The target is a LexA repressor DNA-binding domain-containing protein from Acinetobacter.

Target sequence: MKQHSTVEQFEKMALVLKNSIEKRGKTSISDIQEWIGCNYSKSKRFAFQLREAGYLQSDNARPMGLKPTDKAKQLFWVAI

Starting minibinder sequence: MIEKLKELKRELEEKEPETPEELEDIFDGIFNPDDSFDDFLLQSPENSEVFDMILHYAVRIRIIKLAQ

The two are predicted to dock like this:
């Protein structure tokens, strides 16, 4: 079954947000790689798209730290 | 692309997909197999409303509904 569809990519984004909300501390690109099974470049792309859409926020650290925004938390809250 | 987004929004509202397969079928019925999320989002900034809506369904169908 082909799961390279747009739906699969949205499911991976949802998983990134869920795990980042549950994680204590900041999320790194490496964490995302582990959660969704993608290489660094693709995982970074997912992180940046979620940041641009307002679901993640980044800091100036190296490596970059990511945290879920209120928009992301409300998304999971409303779904209940 | 704007017309496809309007159609997608309408289909999601009418069909209210409850499974990942139903959501994928709606997408496949509107978008070509060669379309990608990155190209889709980068081509139109107004896609953010549709992006939020689709992400909402992905969360409800796959993540939150099963976790409740």
């Amino acid at each position: 079954m082909k799961q390279h569809s747009t739906v699969e990519q949205f499911e991976k984004m949802a998983l990134v947000l869920k795990n980042s909300i549950e994680k204590r501390g900041k999320t790194s690109i490496s964490d995302i790689q582990e959660w969704i099974g993608c290489n660094y470049s693709k995982s970074k792309r997912f992180a940046f798209q979620l940041r641009e859409a307002g679901y993640l926020q980044s800091d100036n650290a190296r490596p970059m730290g990511l945290k879920p925004t209120d928009k992301a938390k409300q998304l999971f809250w409303v779904a209940i | 692309m704007i017309e496809k987004l309007k159609e997608l929004k309408r289909e999601l509202e009418e069909k209210e997909p409850e499974t990942p397969e139903e959501l994928e079928d709606i997408f496949d019925g509107i978008f070509n197999p060669d379309d990608s999320f990155d190209d889709f989002l980068l081509q139109s900034p107004e896609n953010s409303e549709v992006f939020d809506m689709i992400l909402h369904y992905a969360v409800r169908i796959r993540i939150i509904k099963l976790a409740q």

All structures and binding changes described here are computational predictions, not experimental observations.

## Variant 1: E24A

Glu24, in the binder's helix 2, rests against the target's Val7. E24A is predicted to be roughly neutral for binding, so the starting design remains the parent, the best design so far and the basis for the next variant. Ala24 touches the target's His4 instead, which suggests that the glutamate's contact with Val7 is dispensable.

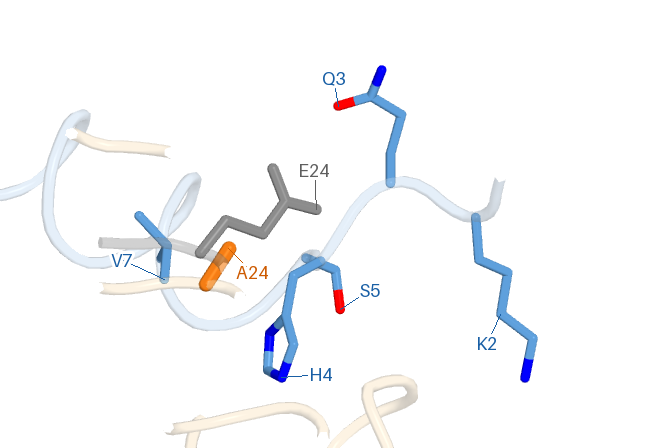
E24A near the target's His4, Ser5 and Val7, with the old side chain in gray, the new one in orange and target residues in blue. Only one of the repeated predictions is pictured each time, with dashes for its possible hydrogen bonds; the text counts only contacts that most of the models share.

## Variant 2: L66E

Leu66, near the end of the binder's helix 4, makes no consistent contact with the target. With L66E, the binder may well bind more avidly, according to the prediction, and this becomes the parent.

Glu66 lies against the target's Lys18 and forms a salt bridge with it, so the likely gain comes from turning an idle hydrophobic residue into a charge partner. Other contacts rearrange too: the target's Glu11 loses its salt bridge to binder Arg62 and meets binder Pro20.

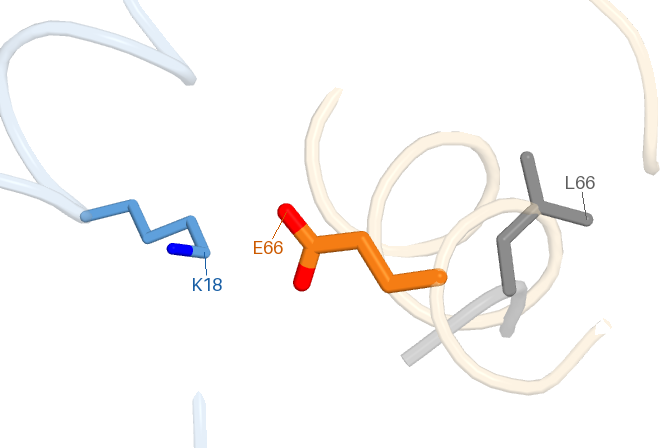
L66E beside the target's Lys18.

## Variant 3: D52L

Asp52, in helix 4, hydrogen-bonds to the target's Tyr55 and forms a salt bridge with its Lys71. After D52L, the binder is predicted to bind far more loosely, and the change is dropped. No reliable bound arrangement emerges. Leucine is close to aspartate in shape but can make neither polar interaction, which probably explains the loss.

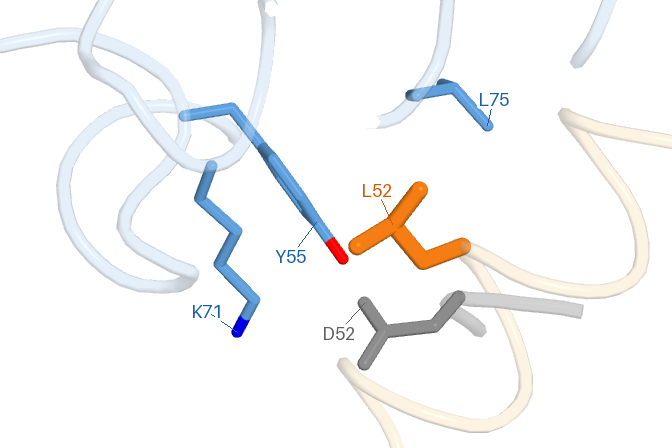
D52L with the target's Tyr55, Lys71 and Leu75.

## Variant 4: L23V/V59I

Leu23 in helix 2 touches the target's Val7, while Val59 in helix 4 sits among its Ala14, Leu75, Phe76 and Ala79. L23V/V59I is computed to be strongly unfavorable for binding, so the parent stays.

The binder's placement is too uncertain to read new contacts from. Valine may be too short at position 23, or isoleucine too bulky at 59, but this variant cannot separate the two effects.

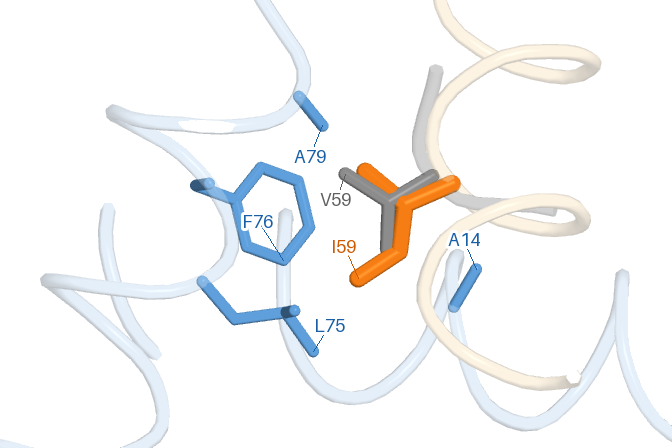
V59I among the target's Ala14, Leu75, Phe76 and Ala79.

## Variant 5: L23W

Here Leu23, the neighbor of the target's Val7, changes alone. With L23W, the modelled binder may well bind less avidly, and leucine is kept.

Trp23 still reaches Val7, but binder Pro20 and Asp38 lose their respective contacts with the target's Glu11 and Thr6, and binder Glu24 ends up near the like charge of Glu11. The large ring seems to disturb its surroundings more than a new salt bridge, from binder Asp28 to target Lys2, can repay.

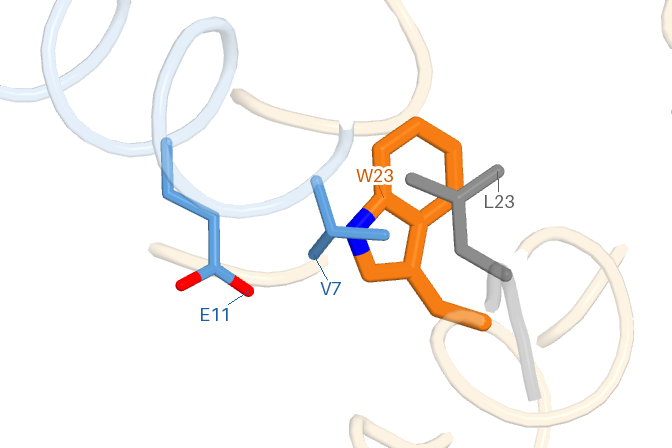
L23W near the target's Val7 and Glu11.

## Variant 6: R62M

In the parent, Arg62 of helix 4 lies against the target's Leu15 and Lys18. After R62M, the binder is expected to bind tighter, and the change joins L66E in the parent.

Met62 keeps both contacts and adds the target's Ala14 and Phe76. A flexible, nonpolar chain plausibly suits this largely hydrophobic patch better, and it also removes a positive charge from beside Lys18.

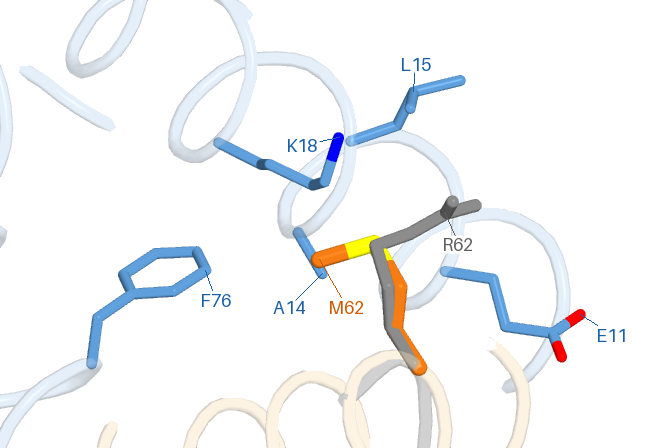
R62M with the target's Ala14, Leu15, Lys18 and Phe76.

## Variant 7: D38I

Asp38, in the binder's helix 3, hydrogen-bonds to the target's Gln9. D38I is predicted to be favorable for binding and is carried forward.

Ile38 nestles against the target's Gln9, Phe10 and Gln49. Nearby, binder Asp39 gains a salt bridge to target Arg45 and a hydrogen bond to Gln49, while binder Asp35 gains a backbone hydrogen bond to Arg45. The benefit probably combines better burial of Phe10 with better seating of these polar neighbors.

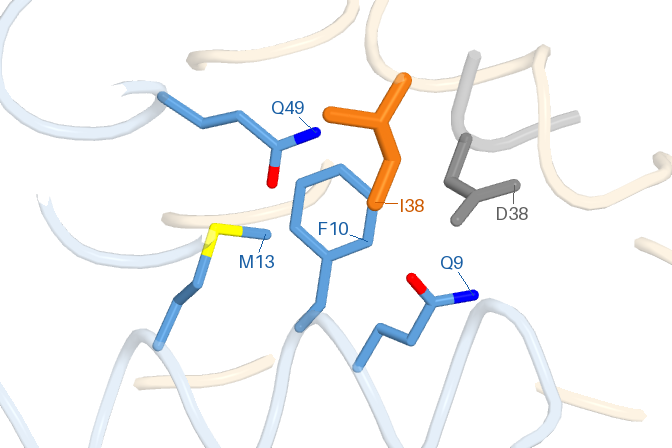
D38I with the target's Gln9, Phe10, Met13 and Gln49.

## Variant 8: R60A

Arg60, in helix 4, only grazes the target's Ala79. With R60A, the prediction is that the binder may well bind far less avidly, so arginine stays. Ala60 grazes the same residue, and the contacts do not explain the result. An effect on the binder's own fold or overall charge is possible, but that is a guess.

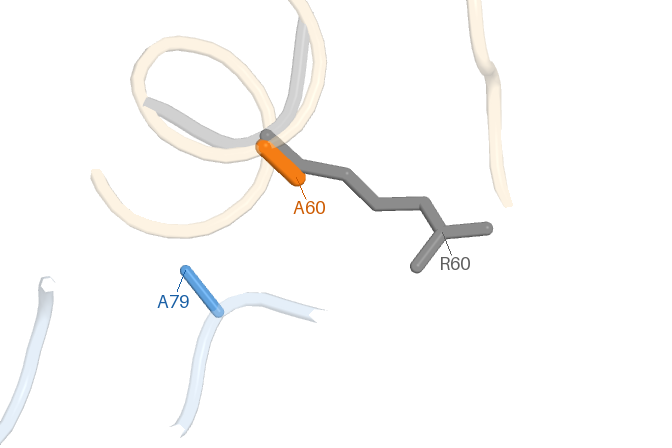
R60A beside the target's Ala79.

## Variant 9: M62Y

Met62 covers the target's Ala14, Leu15, Lys18 and Phe76. After M62Y, the modelled binder likely binds much more loosely, and methionine is retained.

Tyr62 contacts the target's Val7 and Glu11 instead, while binder His56 and Val59 both lose touch with target Ala79. The rigid ring apparently cannot fit where methionine does, and may unsettle helix 4 by lying elsewhere.

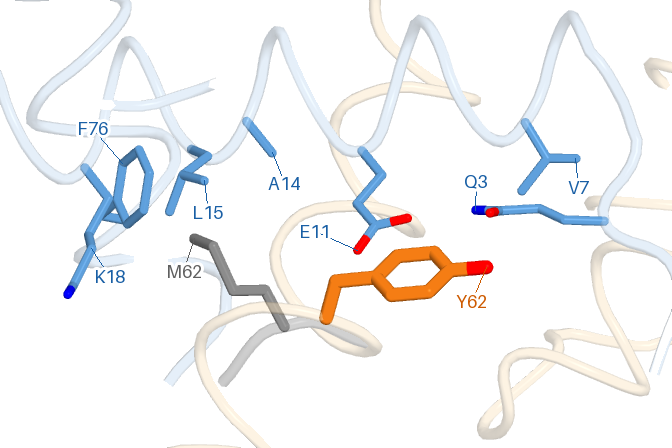
M62Y with the target's Val7, Glu11, Ala14, Leu15, Lys18 and Phe76.

## Variant 10: D39L/F51P

Asp39 in helix 3 makes a salt bridge to the target's Arg45 and a hydrogen bond to its Gln49. Phe51 in helix 4 contacts the target's Phe10, Met13, Ala53 and Tyr55. D39L/F51P is predicted to be highly unfavorable for binding and is not kept.

Leu39 merely brushes Phe10, and Pro51 retains only Phe10 as a partner. The binder gives up polar bonds and aromatic packing together, and proline may also distort the helix. Either change could account for much of the loss.

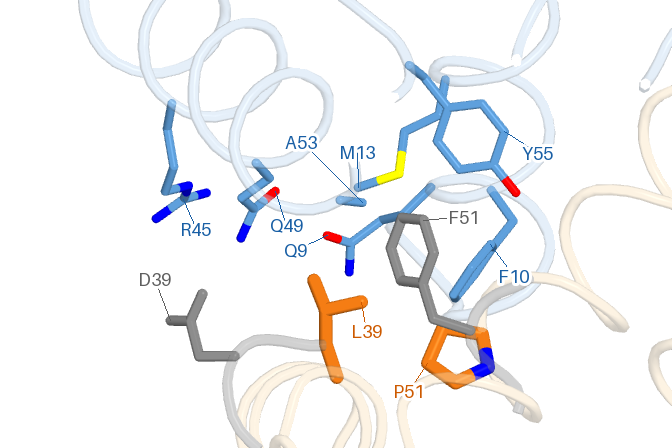
D39L/F51P with the target's Phe10, Met13, Arg45, Gln49, Ala53 and Tyr55.

## Variant 11: D34L/F51Y

Asp34, in a binder loop, hardly reaches the target's Thr6, while Phe51 sits against its Phe10, Met13, Ala53 and Tyr55. With D34L/F51Y, the binder is expected to bind far less avidly, so the parent stands.

Leu34 meets the target's Gln9, and Tyr51 keeps all of phenylalanine's partners. However, binder Asp35 loses its hydrogen bond to target Arg45, and binder His56 and Val59 leave target Ala79. Burying a hydroxyl may be costly, or the loop may depend on its aspartate, but neither change is tested alone.

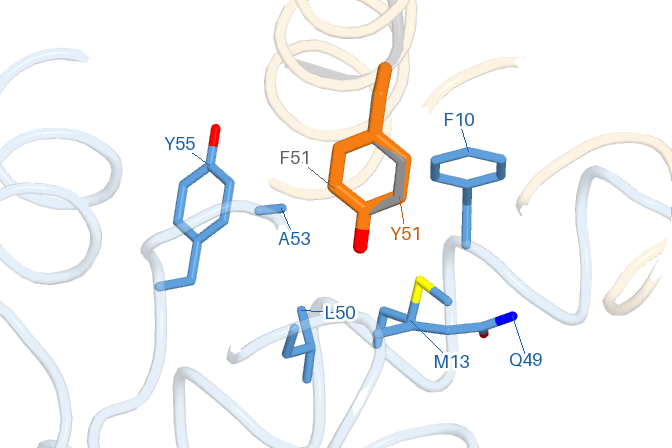
F51Y among the target's Phe10, Met13, Ala53 and Tyr55.

## Variant 12: F27I/H56L

Phe27 in helix 2 lies against the target's Thr6 and Val7, and His56 in helix 4 against its Ala79. After F27I/H56L, the modelled binder likely binds tighter, and both changes enter the parent.

Ile27 only skims Thr6 and Val7, whereas Leu56 spreads over the target's Leu75, Val78 and Ala79. Binder Arg60 now rests on Ala79 and hydrogen-bonds to its backbone, and binder Lys65 forms a salt bridge with target Glu11. Leucine's fit to that nonpolar stretch is an appealing explanation, but the credit belongs to the pair.

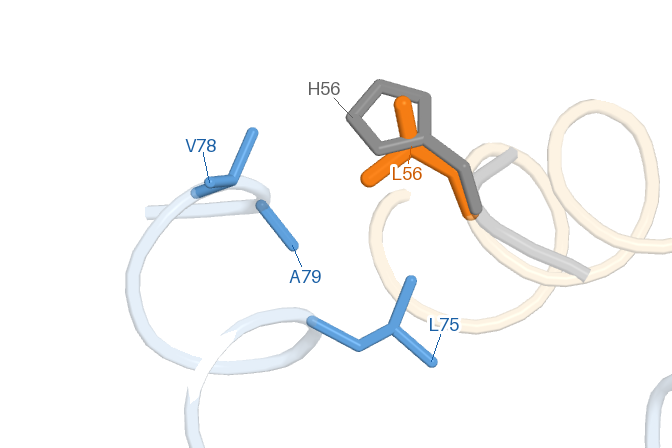
H56L with the target's Leu75, Val78 and Ala79.

## Variant 13: E24Q

Glu24 still leans on the target's Val7. E24Q is computed to be about neutral for binding, and the parent is unchanged. Gln24 keeps that contact and adds a hydrogen bond to the target's Ser5, which may do little more than replace one with water. Together with E24A, this suggests a tolerant position that needs no charge.

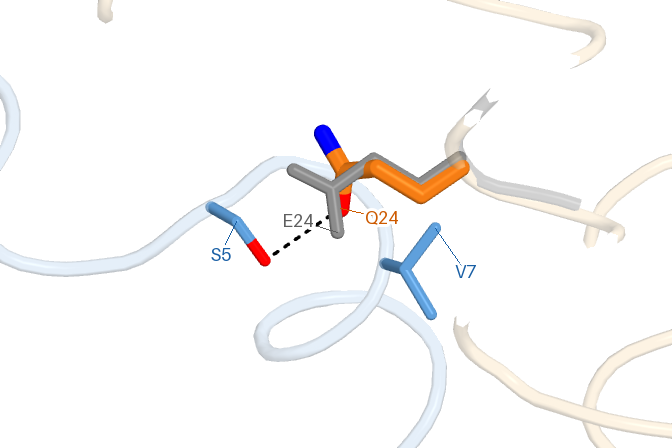
E24Q near the target's Ser5 and Val7.

## Variant 14: L23Q

This change puts a polar amide where Leu23 meets the target's Val7. With L23Q, the binder may well bind much less avidly, going by the prediction, and the change is set aside. Gln23 has no persistent contact with the target, so the probable cost is the lost hydrophobic packing against Val7.

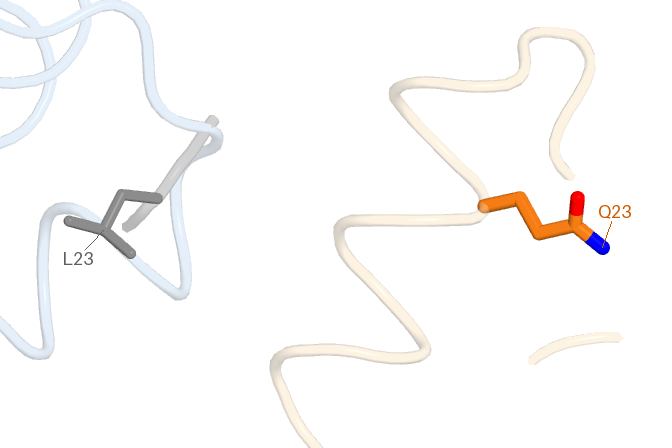
L23Q, with the parent laid onto the variant's pose and no target residue close enough to be drawn.

## Variant 15: L23I

Leu23, against the target's Val7, is now exchanged for its isomer. After L23I, the binder is predicted to bind far more loosely, so leucine stays.

Ile23 makes no lasting target contact. The target's Glu11 also loses binder Pro20 and comes near the like charge of binder Glu24. Hydrophobicity alone appears insufficient here: isoleucine branches closer to the backbone and may not project its bulk toward Val7 as leucine does.

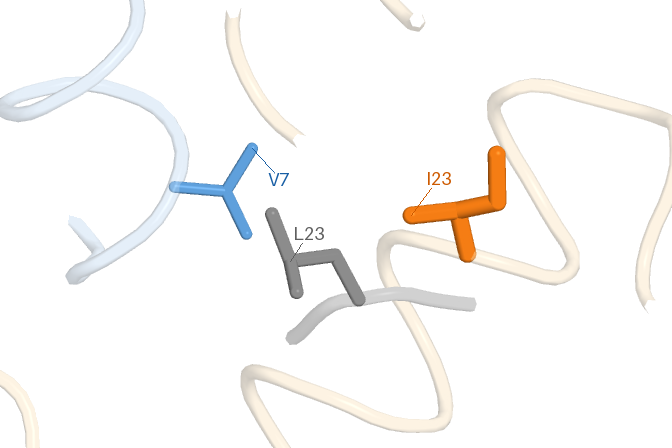
L23I near the target's Val7.

## Variant 16: L23E/I27T

In helix 2, Leu23 contacts the target's Val7, and Ile27 lightly touches its Thr6 and Val7. L23E/I27T is predicted to be very unfavorable for binding and is discarded.

Glu23 finds no stable partner, and Thr27 just brushes the target's Met1. The binder shifts position, bringing its Leu8 and Leu12 onto the target's Thr6 and Val7, respectively. Helix 2 has probably become too polar for this patch. The other results at position 23 suggest that L23E could be enough, though its share is not isolated.

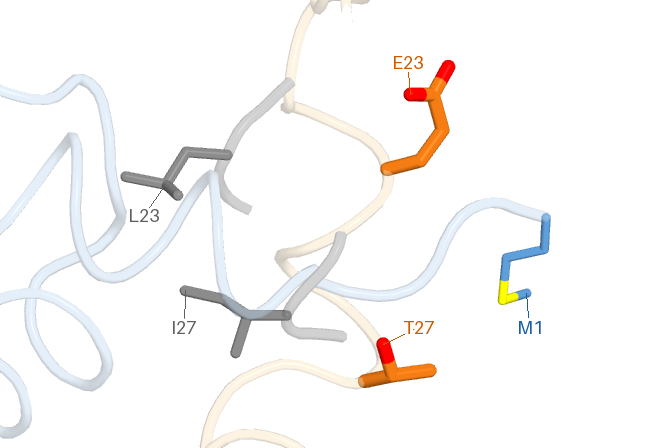
L23E/I27T with the target's Met1, the parent laid onto the variant's pose.

## Variant 17: L55E

The binder's Leu55, in helix 4, is surrounded by the target's Phe10, Met13, Ala14, Tyr55 and Leu75. With L55E, the binder is expected to bind far less avidly, and the parent is kept. The calculation yields no dependable complex. A carboxylate would have to shed its water to enter this hydrophobic pocket, which is presumably too costly.

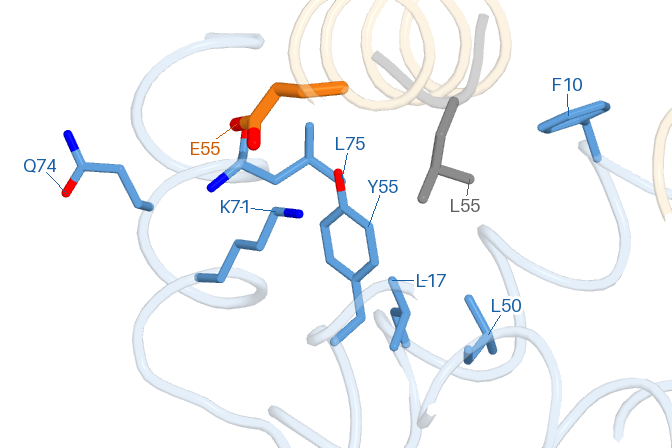
L55E laid onto the parent's pose, with the target's Phe10, Leu17, Leu50, Tyr55 and Leu75.

## Variant 18: A58K

Ala58, in helix 4, sits against the target's Phe10. After A58K, the modelled binder likely binds much more loosely, and alanine is retained.

Lys58 touches the target's Val7, Phe10 and Glu11, even forming a salt bridge with Glu11. Meanwhile, binder Pro20, Leu56 and Val59 lose target Glu11, Val78 and Ala14, respectively. The long side chain may act as a wedge where alanine lets the surfaces close.

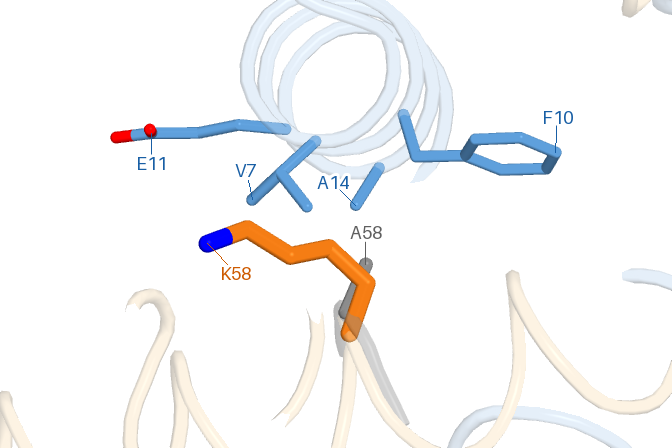
A58K with the target's Val7, Phe10, Glu11 and Ala14.

## Variant 19: R60F

In the current parent, Arg60 lies against the target's Ala79 and hydrogen-bonds to its backbone. R60F is computed to be unfavorable for binding and is not adopted.

Phe60 makes only marginal contact with Ala79 and cannot supply the hydrogen bond. That may be only part of the reason, since R60A is predicted to hurt even in a parent lacking this bond.

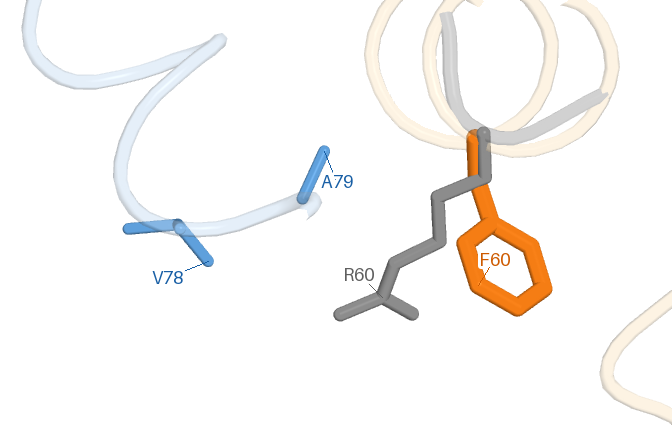
R60F beside the target's Val78 and Ala79.

The best design overall is variant 12, which carries F27I/D38I/H56L/R62M/L66E. It is predicted to bind far better than the start, and its interface is modelled with confidence.

Final sequence: MIEKLKELKRELEEKEPETPEELEDIIDGIFNPDDSFIDFLLQSPENSEVFDMILLYAVRIMIIKEAQ

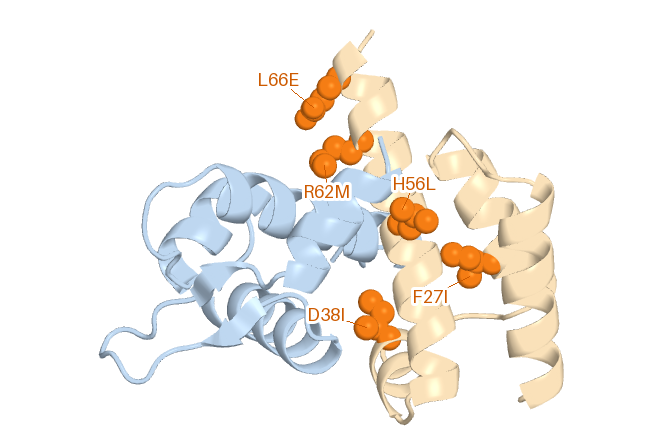
The whole final complex, with the target in pale blue, the binder in pale orange and side chains that differ from the start as orange spheres.

Against this target, the predictions favor a closely fitted hydrophobic face on the binder's helix 4. Phe51, Ile54, Leu55 and a small Ala58 gather around the target's Phe10, with Ile38 joining from helix 3. Leu56, Val59 and a flexible Met62 extend that face over the target's Ala14, Leu15, Leu75, Phe76 and Ala79. On helix 2, leucine at position 23 is preferred to every replacement tried opposite the target's Val7, while position 24 is forgiving.

Around that core, the favored design pairs binder Asp52 with target Tyr55 and Lys71, binder Asp39 with target Arg45 and Gln49, and binder Glu66 with target Lys18. It also keeps Arg60, for reasons the contacts only partly explain.

The predictions argue against a charge at binder position 55, lysine at 58, tyrosine at 62, and nonpolar replacements for Asp52 or Arg60. They also give little reason to pursue a new hydrogen bond or salt bridge if making it disturbs the surrounding packing.